# Side-chain preferences of a minibinder against an alphaproteobacterial HEPN domain-containing protein

Target sequence: MAFEREIHAVGHHLQTQVHGLAEGQKDAYARSAFNRYYYSVFLKSRELFRALNPSWSKTPHADYPLILRGDVRKQLKKGWTRARKGGDGQLMRDAEAALRAVEALSGLLEKAYAIRVVADYEPEEVVDFSGGDRFSLKEVEITSAHAWRSQCDTFCSEIHSVWIQVNV

Starting binder, 73 residues: MSEYVKKYIKNPEKRKYYESLSEEEMFELGRKAEEKAVKAFKTEEDKKEFYKVLAKGDFPFLTPEEKEEYLNQ

Predicted structure:
Amino acid sequence: MAFEREIHAVGHHLQTQVHGLAEGQKDAYARSAFNRYYYSVFLKSRELFRALNPSWSKTPHADYPLILRGDVRKQLKKGWTRARKGGDGQLMRDAEAALRAVEALSGLLEKAYAIRVVADYEPEEVVDFSGGDRFSLKEVEITSAHAWRSQCDTFCSEIHSVWIQVNV
Amino acid sequence: MSEYVKKYIKNPEKRKYYESLSEEEMFELGRKAEEKAVKAFKTEEDKKEFYKVLAKGDFPFLTPEEKEEYLNQ
Repeated sequence: MAFEREIHAVGHHLQTQVHGLAEGQKDAYARSAFNRYYYSVFLKSRELFRALNPSWSKTPHADYPLILRGDVRKQLKKGWTRARKGGDGQLMRDAEAALRAVEALSGLLEKAYAIRVVADYEPEEVVDFSGGDRFSLKEVEITSAHAWRSQCDTFCSEIHSVWIQVNV
Repeated sequence: MSEYVKKYIKNPEKRKYYESLSEEEMFELGRKAEEKAVKAFKTEEDKKEFYKVLAKGDFPFLTPEEKEEYLNQ
């Protein structure tokens, strides 16, 4: 079951409806779209964690960046070092890309978590509908949030493909 | 603690509270926020349409019974 794709599709549907709604409806749809894009990337990341180490899939969402910057980065860096010493140029380049993906995914998850908390729990932070057919919350554009799933897919693939080569 | 979380949620007690929540607790707070937001809707049909859209998502931490209860808000 691809739960993250279904939730992403709900977020996108909510997003596309906003500009046709009465003013009193726009806020609920907009905030719910950000919420659904958040869940999309956290569920995808949880599937990565399950594949890397099943015990990590129980981690609280706020701590996902810590796992990435901690244990995941540590193992990938060990793999990079072995590839460099062994003269495996392709694996070394792939490990470098995976280490960059770890940092990018960590930052993406931090931003998604923070914006979801604002969307759900800080009603005094107003959604800005002044950008034509787009909208933003705390200067994060909904189109950026829409792109999170594709970015997350790429980062997870880069991390996992190297992990299975370097981790024993 | 993430610098992004600190930037958007300035009260440190709120930050600690939110970061301690389980997935189910976070979902429930979000559901309550959605309930508050739909008070601005003009008709029950508008509310029903909104919840119909939300129910298309399949959240793995909800039972079918919990999902149905969510829809009947």

The site is mostly helical. Binder helices 1 and 2 lie against the target stretch from E110 to E122, helix 3 runs toward target A28, and helix 4 and the following loop cover target F3, L14 and their neighbours. All structures and binding effects described here are predicted by computation, and none is measured. Each trial is compared with the reference, the best design up to that point.

## Helix 1, helix 3 and adjoining loops

Trial 1 is A37M, in binder helix 3, where the alanine touches target A28. The variant is predicted to bind better and becomes the reference. Methionine keeps that contact and reaches target R31, so the larger side chain probably fills space that alanine leaves empty.

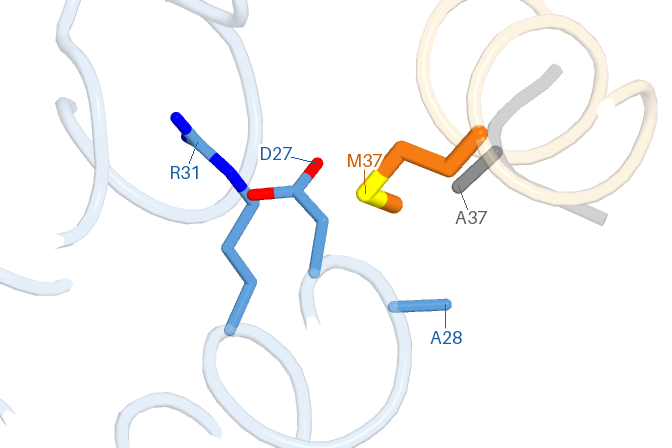
A37M beside target D27, A28 and R31, with the old side chain gray, the new one orange and target residues blue. Each close-up shows one of several predicted models, with close polar atoms joined by dashes; the text follows the consensus of the predictions, so the two can differ.

Trial 2 is V5F + Y8F + E23Q. In helix 1, V5 grazes target E110 and A114, while Y8 rests on target K111, A114, I115, K138 and V140. E23, in helix 3, has no lasting partner in this reference. The modelled interaction gets stronger, and all three replacements are carried forward. F5 packs against target Y113, A114 and V117, and F8 trades K111 for V118. Q23 touches target F42 and hydrogen-bonds to R46, Y64 and the backbone of S57 and T59. Both nonpolar packing and hydrogen bonding may contribute, but this trial cannot separate them.

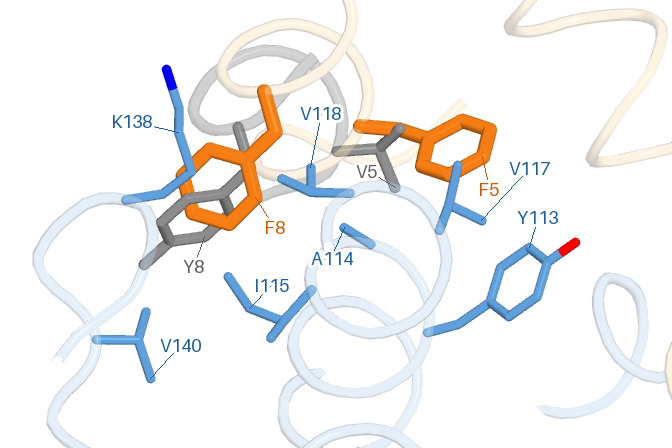
Y8F and V5F with target Y113, A114, I115, V117, V118, K138 and V140.

Trial 3 is L29R + F41L + P60L. Binder L29, in helix 3, contacts target Y121. Of the loop residues, F41 covers target G24, Q25, A28 and Y29, and P60 touches target F3. This combination is expected to be a weaker binder. R29 preserves the Y121 contact and L60 adds I7 and Y39, but L41 retains only Q25. Loss of the broad aromatic surface is a plausible, unisolated cause.

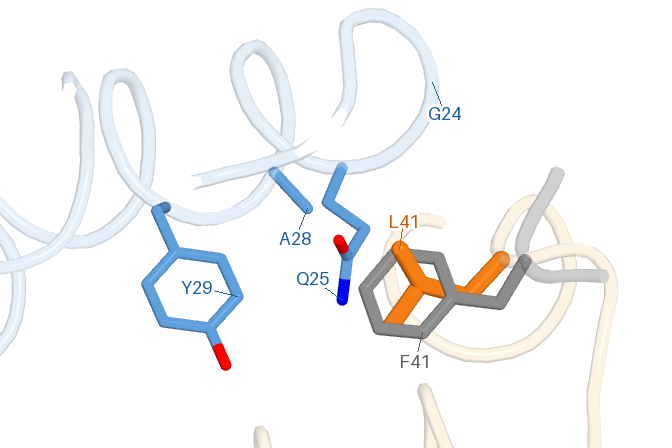
F41L with target G24, Q25, A28 and Y29.

Trial 4, F8Y, restores the starting residue where the binder's phenylalanine meets target A114, I115, V118, K138 and V140. The reversal is predicted to be harmful, so F8 stays. Tyrosine loses V118 and V140, suggesting that its hydroxyl suits this largely nonpolar patch poorly and that Y8F contributes to the gain in trial 2.

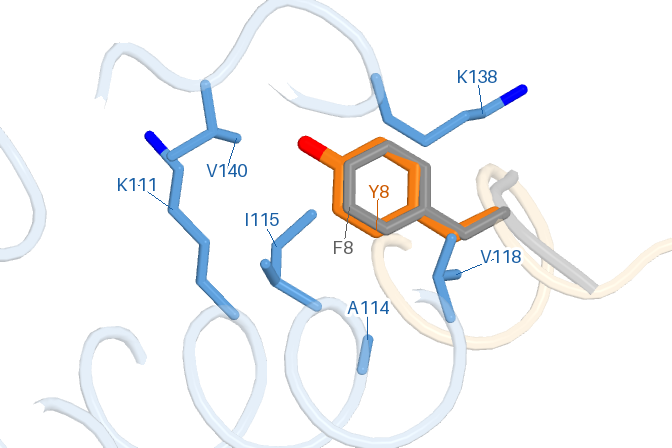
F8Y with target K111, A114, I115, V118, K138 and V140.

Trial 5, M37N, replaces the binder methionine lying on target A28 and R31. Predicted binding is about the same, and the reference keeps M37. Asparagine touches only A28, while binder E34 gains a hydrogen bond to target S32. Neither the R31 contact nor a nonpolar side chain therefore appears essential here.

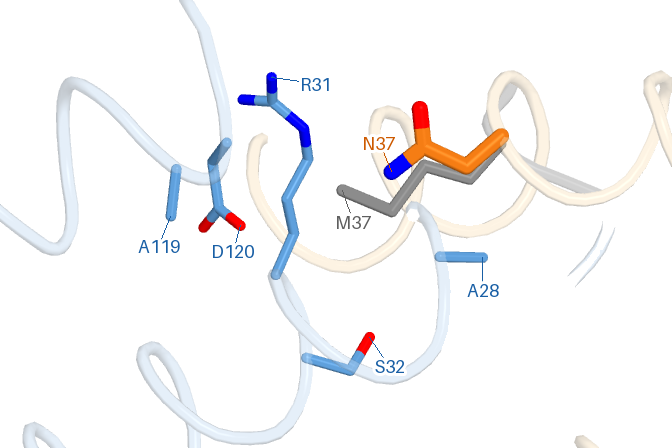
M37N with target A28, R31, S32, A119 and D120.

## Helices 2 to 4 and the C-terminal loop

Trial 6 is Y18W + M26Y + F59W. Y18, in helix 2, lies against target V117 and Y121, with a backbone hydrogen bond to Y113. M26, in helix 3, sits among target Y38, F42, H61, Y113 and R116, and loop residue F59 brushes target F3 and I7. The variant is predicted to bind far worse. W18 keeps the same partners, Y26 exchanges F42 for V117 and adds a hydrogen bond to R116, and W59 rests on F3. The contacts do not explain so large a drop, although the bulkier rings may cause crowding.

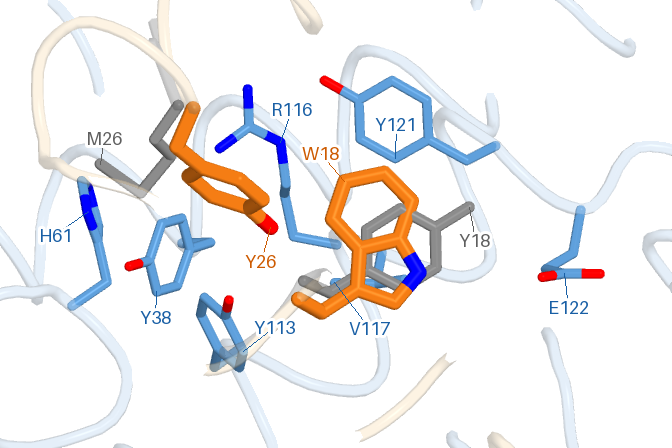
M26Y and Y18W with target Y38, H61, Y113, R116, V117, Y121 and E122.

Trial 7, F50E, changes the helix 4 residue that packs against target L14, A28, Y29 and S32. By the model, the variant is much less likely to bind. No reliable placement of the binder emerges. Glutamate removes the ring and puts a charge against a mostly nonpolar surface, which probably destroys an anchor.

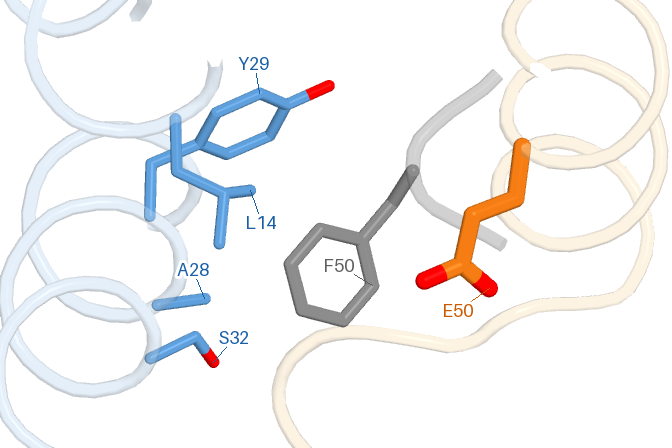
F50E laid onto the reference pose, with target L14, A28, Y29 and S32.

Trial 8 is A33D, at a helix 3 alanine touching target D120 and Y121. The modelled interaction gets far weaker, and the binder's position becomes uncertain. Repulsion between the new carboxylate and target D120 is the likely reason.

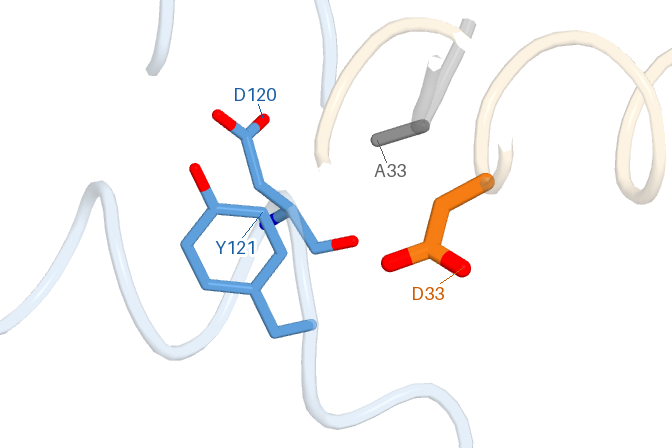
A33D with target D120 and Y121.

Trial 9, D58Y, alters a binder loop residue with no persistent target contact. The replacement is predicted to be harmless but brings no gain, and it is not kept. Tyrosine only skims target R36, consistent with a peripheral position.

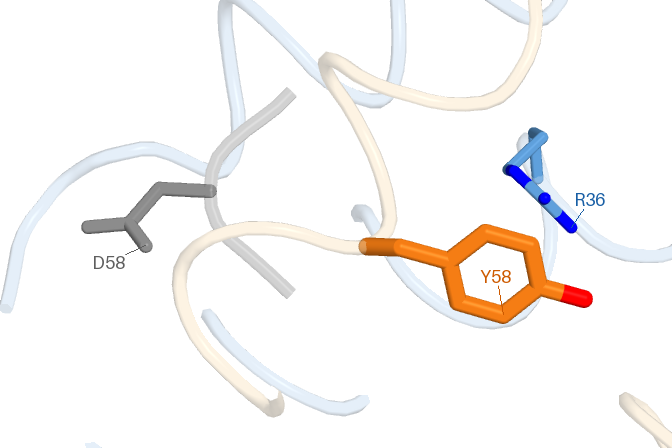
D58Y near target R36, with the old binder laid onto the new pose.

Trial 10 is L21M + M26Y + F59M. Binder loop residue L21 lightly touches target P60, H61 and Y113, M26 occupies its pocket by target F42 and R116, and F59 grazes target F3 and I7. The result is expected to be a much weaker binder. M21 brushes only target P60, and M59 moves onto V10 and R36. Y26 contacts just R116 and Y121, while binder Q23 loses F42 and its hydrogen bonds to R46 and S57. Tyrosine may fit the pocket badly, since trial 6 shares M26Y, but both trials also change position 59.

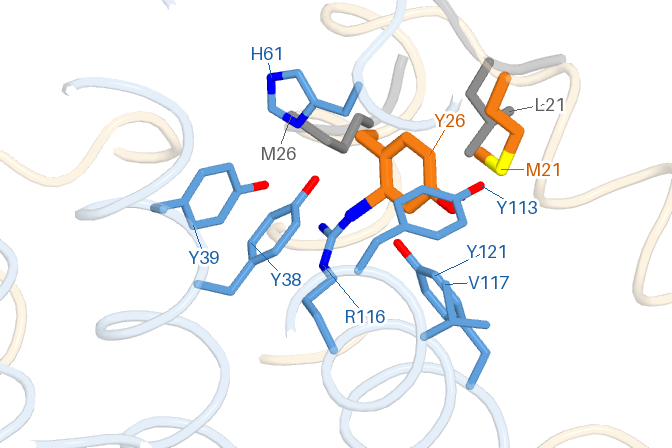
M26Y and L21M with target Y38, Y39, H61, Y113, R116, V117 and Y121.

Trial 11 is I9L + Q23E + M37A. Binder loop residue I9 touches target V117 and E122, Q23 holds its hydrogen-bond network around target R46, and M37 lies on target A28 and R31. Together these replacements are predicted to be very harmful. L9 keeps its partners, E23 swaps the network for a salt bridge to R46 and contact with H61, and A37 reaches only A28. Either helix 3 change could be responsible.

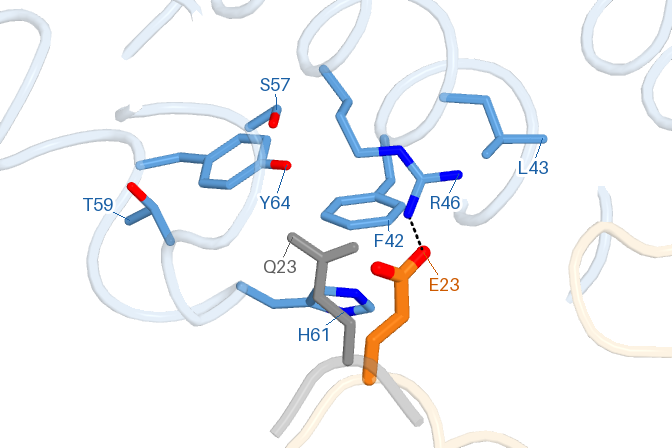
Q23E with target F42, L43, R46, S57, T59, H61 and Y64.

Trial 12, G57Y, adds a side chain at the end of binder helix 4, where glycine just reaches target E6 and V10. The variant is predicted to bind much worse. Tyrosine does pack on both residues, so the contacts offer no explanation. Space may be tight, or the helix end may need glycine's backbone freedom.

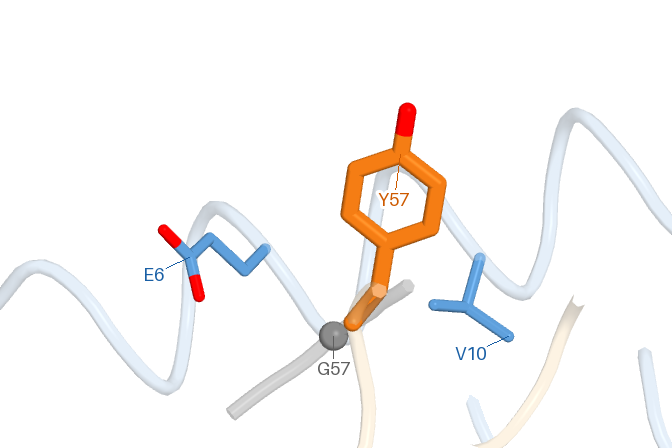
G57Y with target E6 and V10.

## The N-terminal helices and helix 3

Trial 13 is F8L + Y18A + L21G. Binder F8 covers the patch around target I115, Y18 lies on target V117 and Y121, and L21 makes light contact near target H61. The model makes this variant far less likely to bind. The pose shifts: L8 touches only target A114 and V117, A18 meets A62 and Y113, and the G21 backbone hydrogen-bonds to R46. Binder S2 and Y4 leave target E110. Shrinking these side chains together probably removes packing that positions the first two helices.

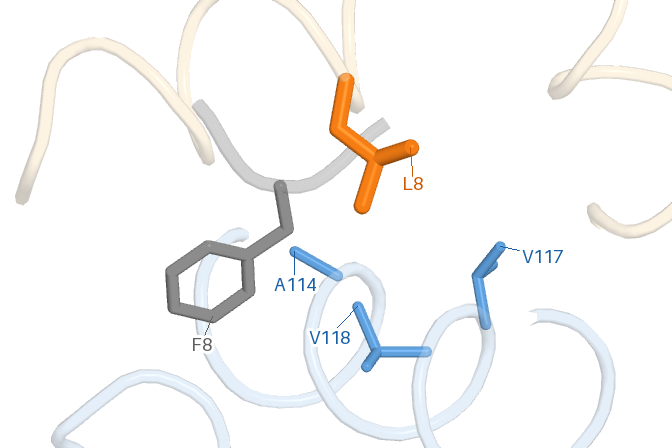
F8L with target A114, V117 and V118, the old binder laid onto the new pose.

Trial 14, Q23M, replaces the binder glutamine that touches target F42 and bonds to R46, Y64, S57 and T59. The modelled interaction gets weaker, and Q23 stays. Methionine packs on target Y39, F42, L43 and H61, with a backbone hydrogen bond to H61. This apparently fails to compensate for an amide that can both donate and accept hydrogen bonds.

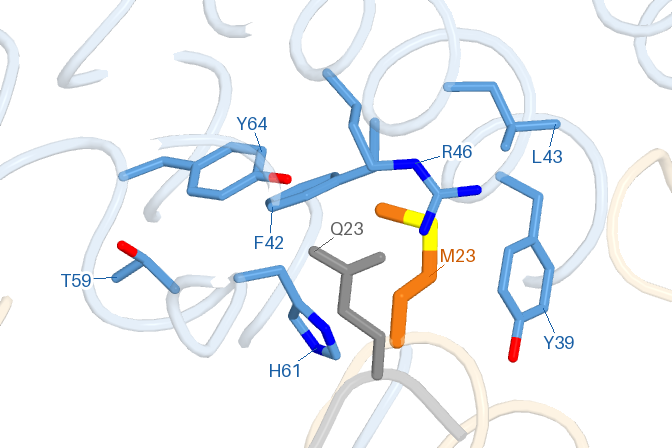
Q23M with target Y39, F42, L43, R46, T59, H61 and Y64.

Trial 15 is M37A alone, at the binder position facing target A28 and R31. It is expected to give a far weaker binder. Alanine keeps only A28, and binder Q23, M26 and A33 lose target F42, H61 and Y121, respectively. This replacement could thus account for trial 11 by itself. Because asparagine is tolerated without reaching R31, the likely need is enough bulk to seat helix 3.

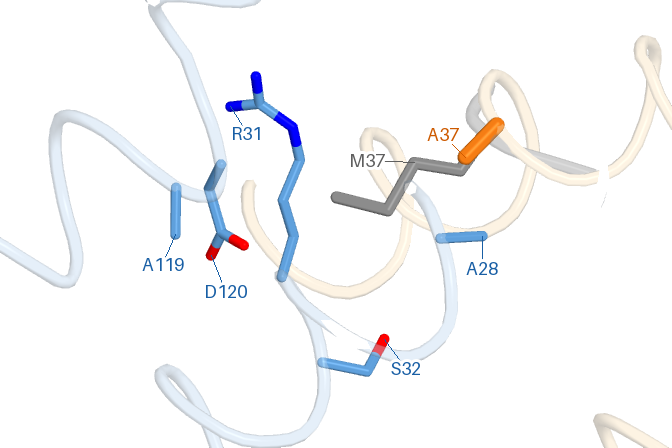
M37A with target A28, R31, S32, A119 and D120.

Trial 16, A33N, changes the binder alanine against target D120 and Y121. The replacement is predicted to be helpful and enters the reference. N33 hydrogen-bonds to the D120 backbone, and the pose shifts. Binder Y18, M37 and A40 gain contacts with target E122, D27 and G24, respectively, while Y18 loses its bond to Y113. Asparagine is close to aspartate in size, so the contrast with trial 8 probably reflects a neutral hydrogen-bond donor in place of a negative charge.

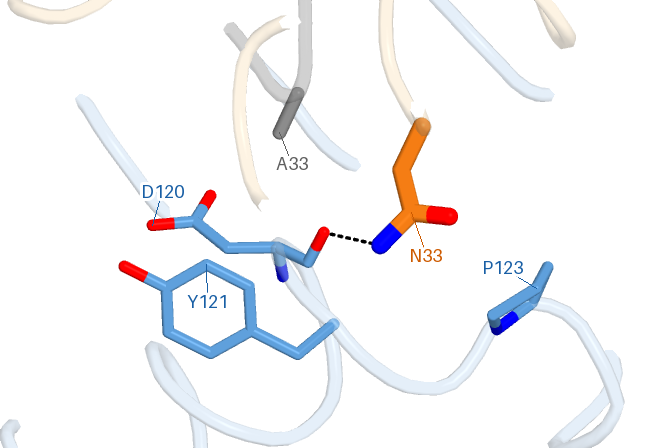
A33N with target D120, Y121 and P123.

Trial 17 is F5L + F8L + M37G. The binder's phenylalanines cover target Y113, A114, I115, V117, K138 and V140, and M37 touches target D27, A28 and R31. The variant is predicted to bind far worse. The model finds no dependable pose. Smaller side chains probably loosen both patches, and glycine may destabilize helix 3, but the individual effects are unresolved.

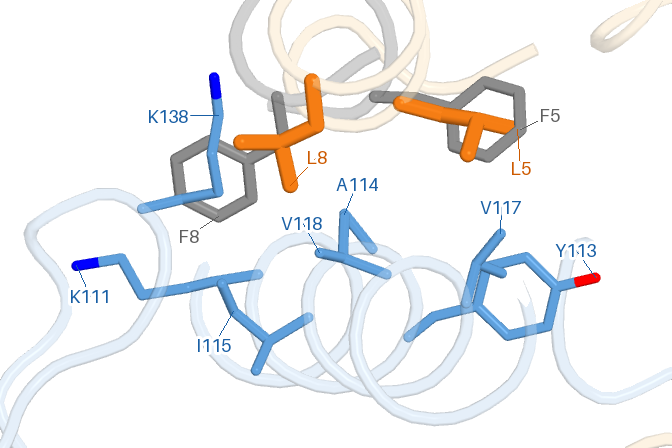
F8L and F5L with target K111, Y113, A114, I115, V117, V118 and K138.

## The interface as a whole

The best design comes from trial 16 and carries V5F + Y8F + E23Q + A33N + A37M. It is predicted to bind far better than the start, with a confidently modelled interface.

Final binder: MSEYFKKFIKNPEKRKYYESLSQEEMFELGRKNEEKMVKAFKTEEDKKEFYKVLAKGDFPFLTPEEKEEYLNQ

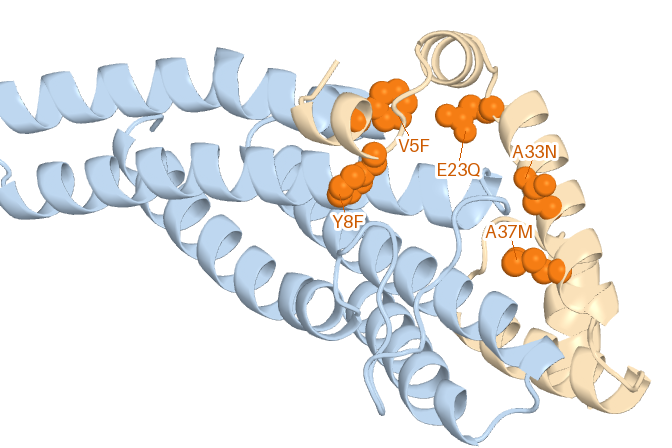
The final complex, with the target pale blue, the binder pale orange and side chains that differ from the start as orange spheres.

The predictions favor phenylalanine at binder position 8, against target I115 and V140, and at position 50, against target L14 and Y29. Position 33 favors a neutral donor for the target D120 backbone, and position 37, by target A28, needs more bulk than alanine, with methionine or asparagine serving. Binder F5, Y18 and F41 supply further aromatic packing, although they are varied only in combinations. Glutamine is preferred to methionine at position 23, but neither Q23 nor M26 is among the final pose's contacts, so their roles are less certain.

The predictions argue against an acidic residue at binder position 33 or 50, tyrosine at 8 or 57, and, more tentatively, tyrosine at 26. Additional contacts alone do not ensure better predicted binding.